The target was a TNase-like domain-containing protein from uncultured Dokdonia sp.

Target sequence: MLFFMSTNVFALDIELRTYKNRVCYDGDTCYITIPVLPSRLKKMSVRILGIDTPEIRGKCPEEKNLALRARIFANKVFKEAKNIEYKNLRWGKYGGRLLSNVYLDGKLYSNLVIEKGLARPYDGGIKHGWCK

Starting nanobody, numbered sequentially along the chain: QVQLQESGGGLVQAGGSLRLSCAASGTVDTSLYSGWYRQAPGKQREWVAGINENGKKYYADFVKGRFTISRDNAKNTVFLQMNSLKPEDTAVYYCNRVSLANLNRLLPWGKGTQVTVSS

Every structure and every effect on binding described here came from computation, with nothing measured by experiment.

The first variant combined p.Leu32Ser in CDR1 with p.Asn54Trp in CDR2 and scored above the starting design. Leu32 had rested against target Arg90 and Trp91, with a backbone hydrogen bond to the latter, whereas serine only grazed Trp91. Asn54 had hydrogen-bonded to the backbone of target Gly92, and the much broader tryptophan lay across Lys93, Tyr94 and Gly95 of that loop. The pose shifted, bringing binder Val98 onto target Leu37 and binder Leu100 onto target Leu89 and Trp91, while binder Glu53 and Asn104 lost hydrogen bonds. The new packing may have outweighed the losses, although neither mutation was tested alone. Both were carried forward in the incumbent, the best design so far.

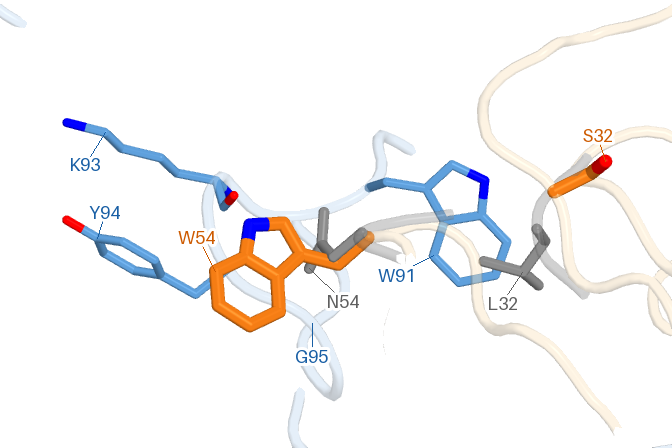
The p.Asn54Trp and p.Leu32Ser sites, with the old binder laid onto the new pose, old side chains gray, new ones orange, and target Trp91, Lys93, Tyr94 and Gly95 blue. Here and below, any dashes link polar atoms that lie close in one sampled model; the description keeps to bonds found in a majority of the models.

With p.Tyr58Met in CDR2 and p.Asn104Pro in CDR3, predicted affinity was far lower than the incumbent's. Methionine kept the tyrosine's contact with target Leu41. Residue 104 left target Asp13 for Leu12, Ile14 and Leu89, forming a main-chain hydrogen bond with Leu12. As the binder repositioned, however, its Leu103 came off target Asp13 and Ile14, and its Val98 off target Val36. Proline restricts the backbone and may have gained its contacts at its neighbors' expense, but losing the ring at 58 could also have mattered.

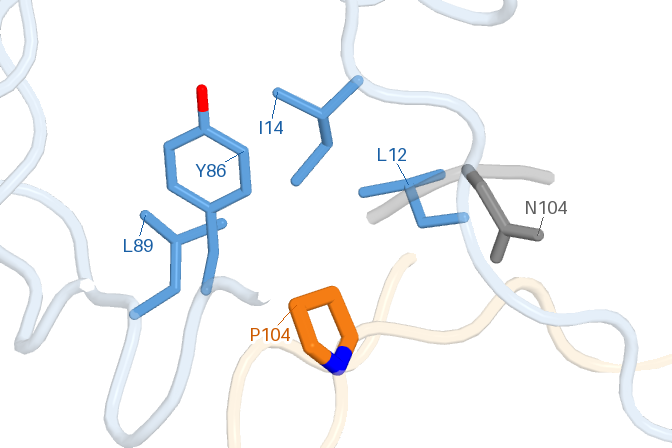
The p.Asn104Pro site with target Leu12, Ile14, Tyr86 and Leu89, the old binder overlaid on the new pose.

Pairing p.Tyr58Ile with the CDR3 mutation p.Leu103Val gave a variant that scored far below the incumbent. Isoleucine still met target Leu41. Leu103 had reached target Asp13, Ile14 and Ile34, but valine, a carbon shorter, found no lasting partner, and the pose moved. Reach at 103 therefore seemed useful, though its effect could not be separated from the change at 58.

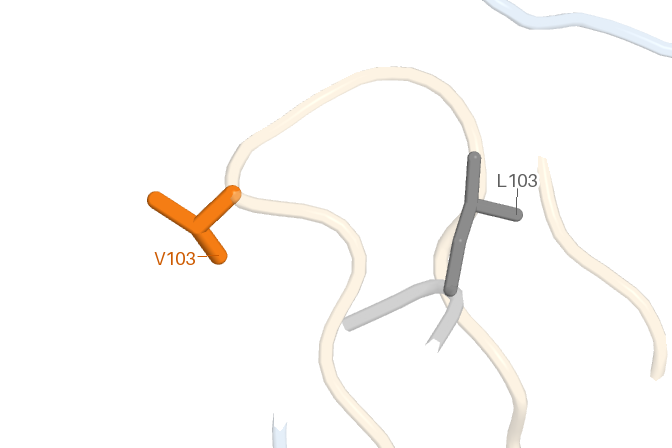
The p.Leu103Val site, with the old binder overlaid on the new pose and no target residue near enough to draw.

The CDR1 mutations p.Ser31Leu and p.Tyr33Pro together lowered predicted affinity sharply. Residue 31 only brushed target Trp91 in either form. Tyr33 had covered a nonpolar patch formed by target Leu37, Pro38 and Leu41; proline kept Leu37 and touched Trp91 but gave up the rest. Binder Val98 and Leu103 also lost target Val36 and Ile34, respectively. The compact proline probably could not span the patch as the aromatic side chain had.

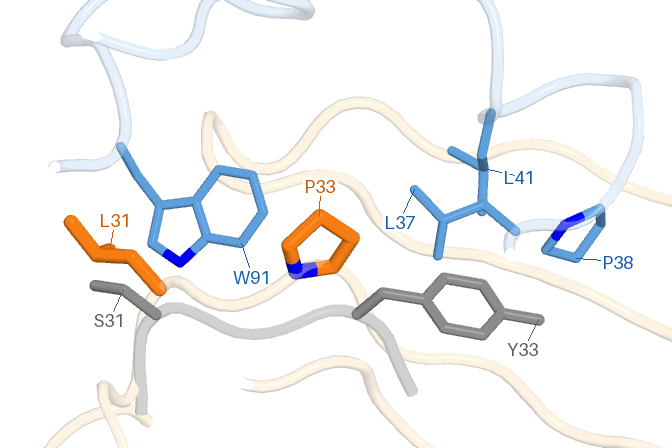
The p.Tyr33Pro and p.Ser31Leu sites beside target Leu37, Pro38, Leu41 and Trp91.

A variant carrying p.Trp54Tyr in CDR2 and p.Val98Phe in CDR3 scored far below the incumbent. Trp54 had lain along target Lys93 to Gly95, and Val98 against target Val36 and Leu37. The mutant could not be placed reliably, so its contacts were unknown. A smaller ring at 54 and crowding at 98 were both possible causes.

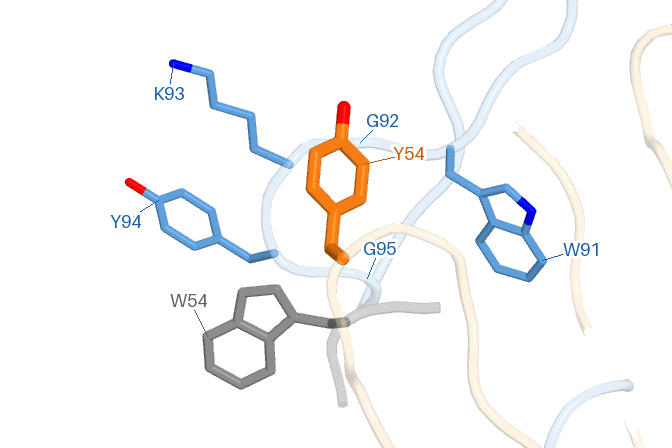
The p.Trp54Tyr site with the target loop from Trp91 to Gly95.

For p.Tyr33Gln with p.Leu106His in CDR3, predicted affinity was much lower. Glutamine touched target Trp91 instead of the Leu37, Pro38 and Leu41 patch, while histidine stayed on target Val36 as leucine had. Both mutations put more polar groups where the binder had met hydrocarbon, which plausibly made burial less favorable. An added contact between binder Trp54 and target Gly92 did not make up the difference.

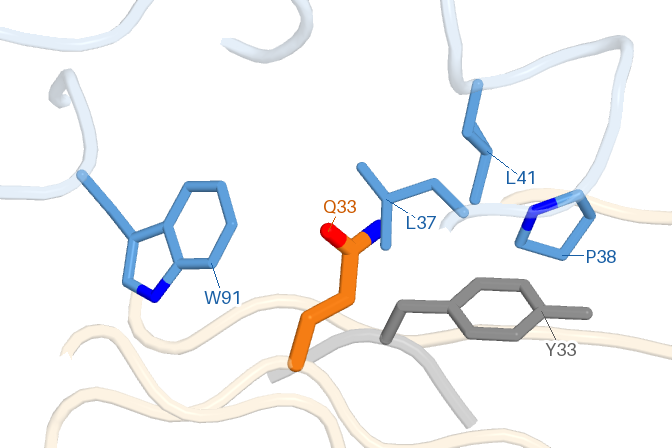
The p.Tyr33Gln site among target Leu37, Pro38, Leu41 and Trp91.

Combining p.Asp29Ser in CDR1 with p.Leu106Phe put the design below the incumbent. Asp29 had made only glancing contact with target Trp91, and serine made none that persisted. Phenylalanine lost the leucine's hold on target Val36 despite being larger and also hydrophobic, suggesting that shape mattered at 106 as well as nonpolar character.

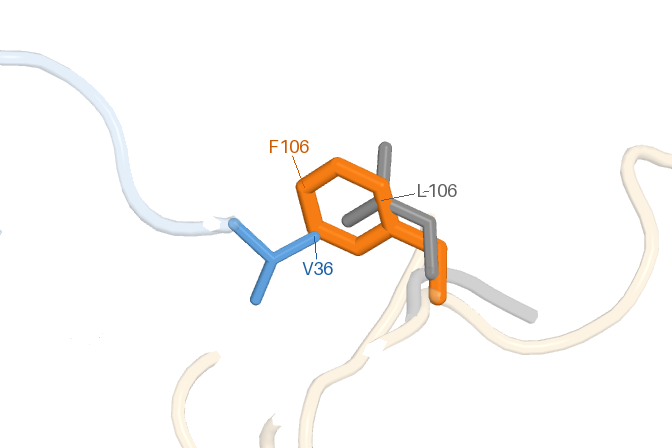
The p.Leu106Phe site and target Val36.

The CDR3 pair p.Leu100Tyr and p.Leu106Met scored far below the incumbent. Leu100 had nestled against target Leu89, Arg90 and Trp91, and Leu106 against target Val36. No dependable arrangement of the mutant complex emerged. Tyrosine may have been too long or too polar for the site at 100, but there were no trustworthy contacts to confirm this or to clear the methionine.

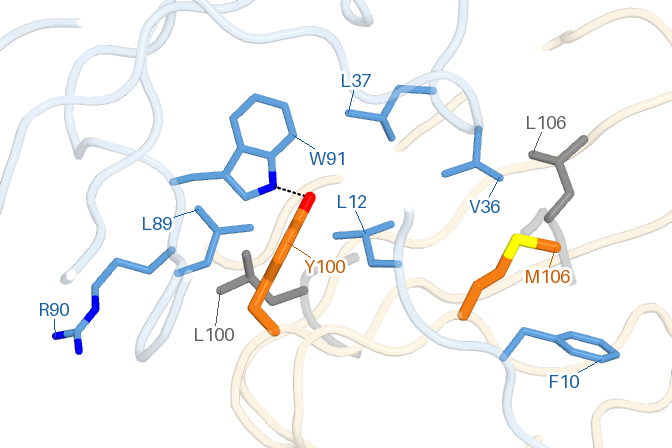
The p.Leu100Tyr and p.Leu106Met sites with target Phe10, Leu12, Val36, Leu37 and Leu89 to Trp91.

Introducing p.Tyr33Trp together with p.Arg105Met in CDR3 gave lower predicted affinity. Tryptophan preserved the contacts with target Leu37, Pro38 and Leu41, and methionine gave up only the arginine's marginal touch on target Val36. The pose changed, however. Binder Ser32 and Trp54 gained hydrogen bonds to target Trp91 and Gly92, while binder Val98 lost target Leu37 and binder Leu103 lost target Asp13 and Ile34. One reading was that the bigger ring suited the patch chemically but displaced CDR3.

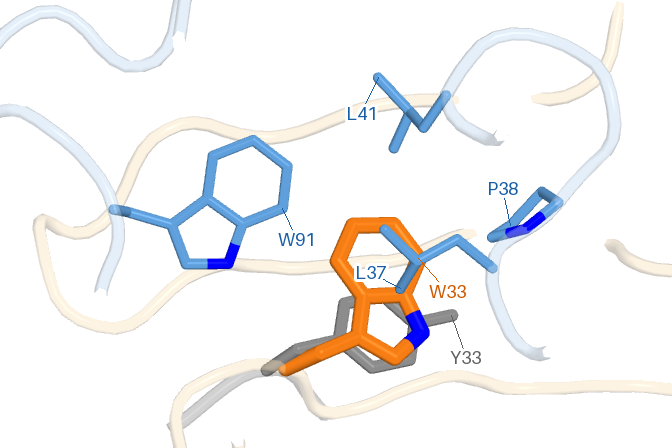
The p.Tyr33Trp site with target Leu37, Pro38, Leu41 and Trp91, the old binder overlaid on the new pose.

A variant with p.Val28Thr in CDR1 and p.Ser99Asp in CDR3 scored above the incumbent. Neither position held a stable contact with the target before or after, so direct contacts did not explain the result. Nearby, the backbone of binder Ser32 regained its hydrogen bond to target Trp91, and binder Glu53 again bonded to that residue's backbone. Binder Leu100 extended to target Ile34, while binder Leu103 released target Asp13. The more polar side chains may have altered how the binder's loops sat, though neither could be credited individually. This variant became the incumbent, and both mutations were carried forward.

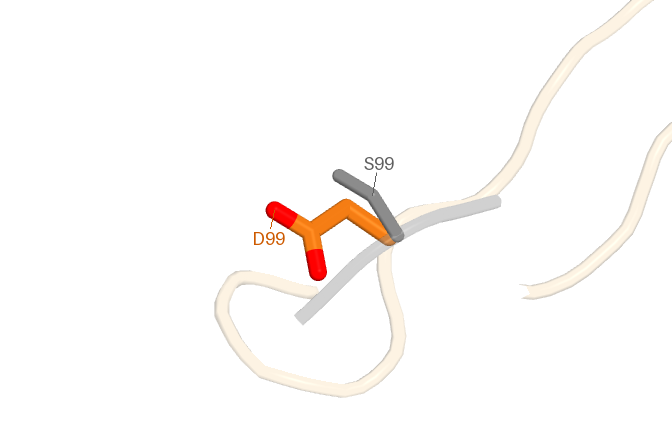
The p.Ser99Asp site, with the old binder overlaid on the new pose and no target residue within drawing range.

When p.Asn52Asp accompanied the reversion p.Trp54Asn in CDR2, predicted affinity was far lower than the new incumbent's. In that incumbent, Asn52 leaned on target Trp91, while Trp54 hydrogen-bonded to the Trp91 backbone and covered target Trp91, Gly92 and Lys93. The variant had no credible binding mode. Losing the indole surface and adding a charge beside a target aromatic ring could each have been costly. Asn54 had been compatible with a defined pose in the starting design, so the reversion was perhaps not the whole cause.

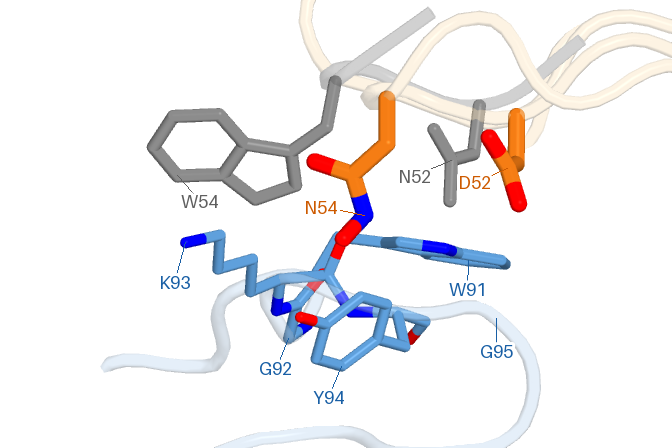
The p.Trp54Asn and p.Asn52Asp sites along target Trp91 to Gly95.

The combination of p.Tyr33Leu with p.Glu53Leu in CDR2 scored far below the incumbent. Its placement was too uncertain to read contacts from. The mutations removed the ring that had covered target Leu37, Pro38 and Leu41, along with the glutamate that had lain against target Trp91 and bonded to its backbone. A leucine side chain cannot form that bond, and either loss might have unsettled the interface.

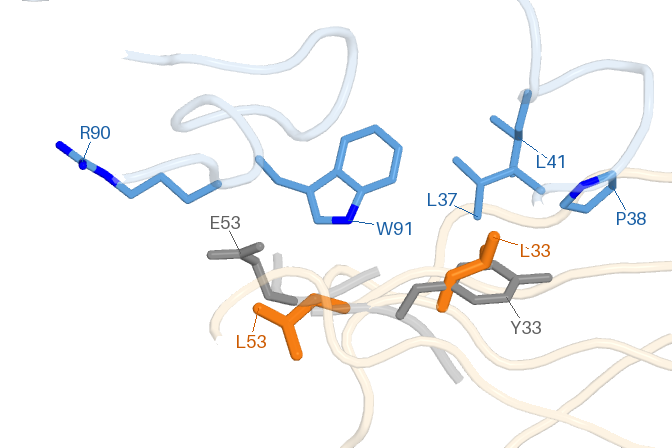
The p.Tyr33Leu and p.Glu53Leu sites with target Leu37, Pro38, Leu41, Arg90 and Trp91.

Within CDR2, p.Asn52Met plus p.Tyr58Ile left predicted affinity much lower. Residue 52 switched from target Trp91 to Leu41, and Ile58 retained target Leu41 while adding Arg40. Meanwhile binder Glu53 and Trp54 both lost their hydrogen bonds to the target Trp91 backbone, and Trp54 exchanged target Lys93 for Gly95. The small, neutral asparagine may have helped align CDR2 with this loop, although p.Tyr58Ile had also appeared in an earlier unfavorable variant.

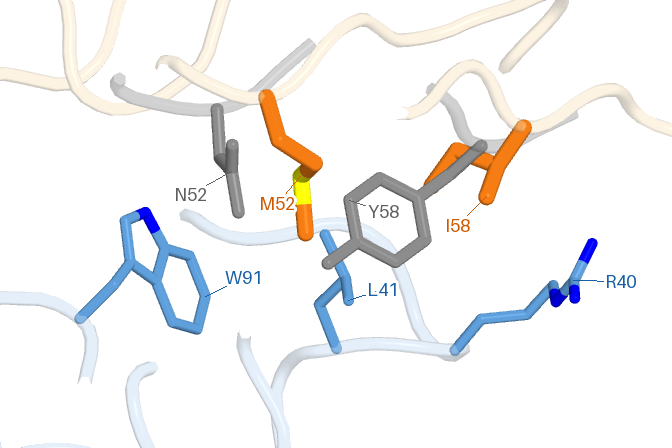
The p.Tyr58Ile and p.Asn52Met sites near target Arg40, Leu41 and Trp91.

With p.Tyr33Phe and p.Asn52Lys, the design scored far below the incumbent. The prediction did not settle on a convincing complex. Phenylalanine removed only the hydroxyl from the ring that had faced target Leu37, Pro38 and Leu41, whereas lysine put a long, charged chain where asparagine had met target Trp91. Lysine was the likelier cause on chemical grounds, but a role for the hydroxyl remained open.

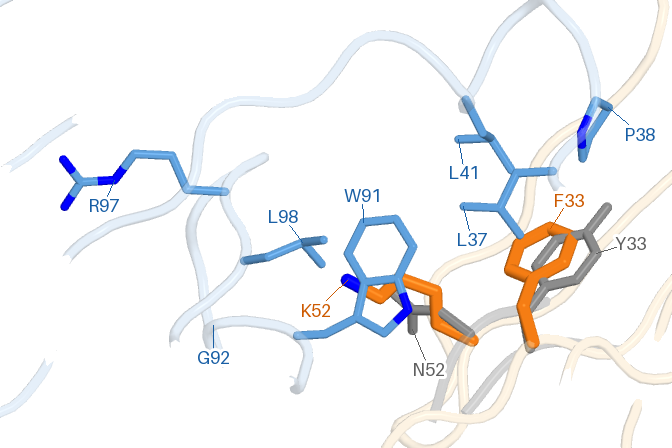
The p.Tyr33Phe and p.Asn52Lys sites with target Leu37, Pro38, Leu41, Trp91, Gly92, Arg97 and Leu98, the variant overlaid on the earlier design's pose.

Joining p.Trp54Tyr to p.Ala101Leu in CDR3 produced a far lower predicted affinity. Ala101 had just skimmed target Leu89, and Trp54 had supplied both packing and a hydrogen bond along target Trp91 to Lys93. The new contacts could not be assigned with confidence. Both variants containing Tyr54 had thus lacked a reliable pose, hinting that tyrosine could not stand in for the indole, yet each had also enlarged a CDR3 side chain.

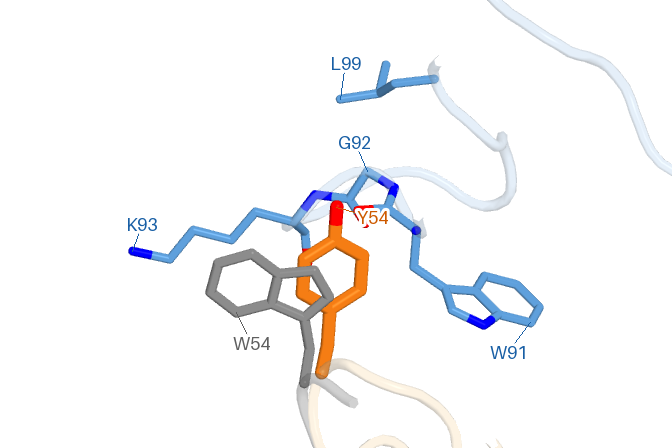
The p.Trp54Tyr site with target Trp91, Gly92, Lys93 and Leu99, the variant overlaid on the earlier design's pose.

A variant bearing p.Tyr58Arg and p.Leu100Val scored far below the incumbent. Tyr58 had rested on target Leu41, and Leu100 had bridged target Ile34, Leu89, Arg90, Trp91 and Leu98. The mutant's docking was unresolved, leaving only inference: valine may have been too short to span that site, and charged arginine a poor partner for leucine.

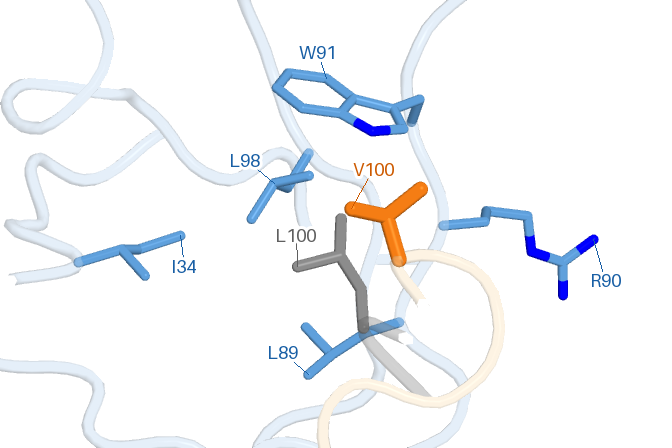
The p.Leu100Val site among target Ile34, Leu89, Arg90, Trp91 and Leu98.

The best design overall carried p.Val28Thr, p.Leu32Ser, p.Asn54Trp and p.Ser99Asp. It scored far above the starting nanobody, and its interface was predicted with moderate confidence.

Final sequence: QVQLQESGGGLVQAGGSLRLSCAASGTTDTSSYSGWYRQAPGKQREWVAGINEWGKKYYADFVKGRFTISRDNAKNTVFLQMNSLKPEDTAVYYCNRVDLANLNRLLPWGKGTQVTVSS

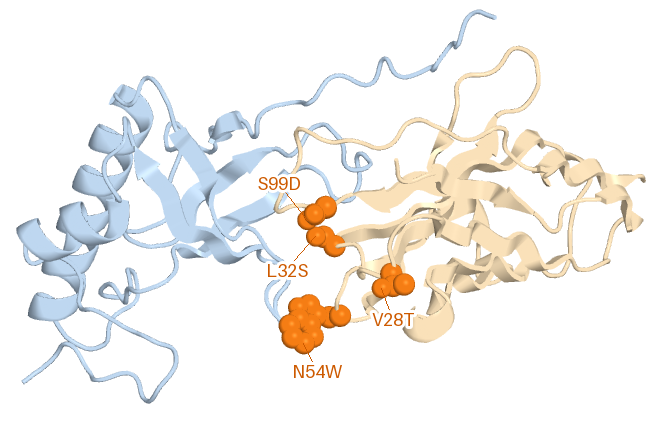
The whole final complex, with the target pale blue, the binder pale orange and the side chains that differ from the start as orange spheres.

The predictions favored a binder that held both the target's Trp91 loop and its nonpolar surface from Val36 to Leu41. At the loop, the preferred binder residues were a broad tryptophan at 54, a small, neutral asparagine at 52 and a leucine at 100, with hydrogen bonds from Glu53, Trp54 and the Ser32 backbone. On the nonpolar surface, they were tyrosines at 33 and 58 and aliphatic side chains at 98 and 106. Binder Trp47 added packing on target Pro38 and Arg40, the backbone of binder Tyr59 bonded to that arginine, and binder Leu103 reached target Ile14. Polar Thr28 and Asp99 were favored as a pair despite lacking direct contacts.

The predictions disfavored variants that put charged or long side chains at binder position 52, removed the aromatic ring at 33 or 58, shrank Trp54, enlarged Val98, or replaced the leucines at 100, 103 or 106. Because mutations always came in pairs, each of these preferences remained an inference. New contacts alone were a poor guide, since several variants gained some and still scored lower as the CDR3 packing or the hydrogen bonds to target Trp91 gave way.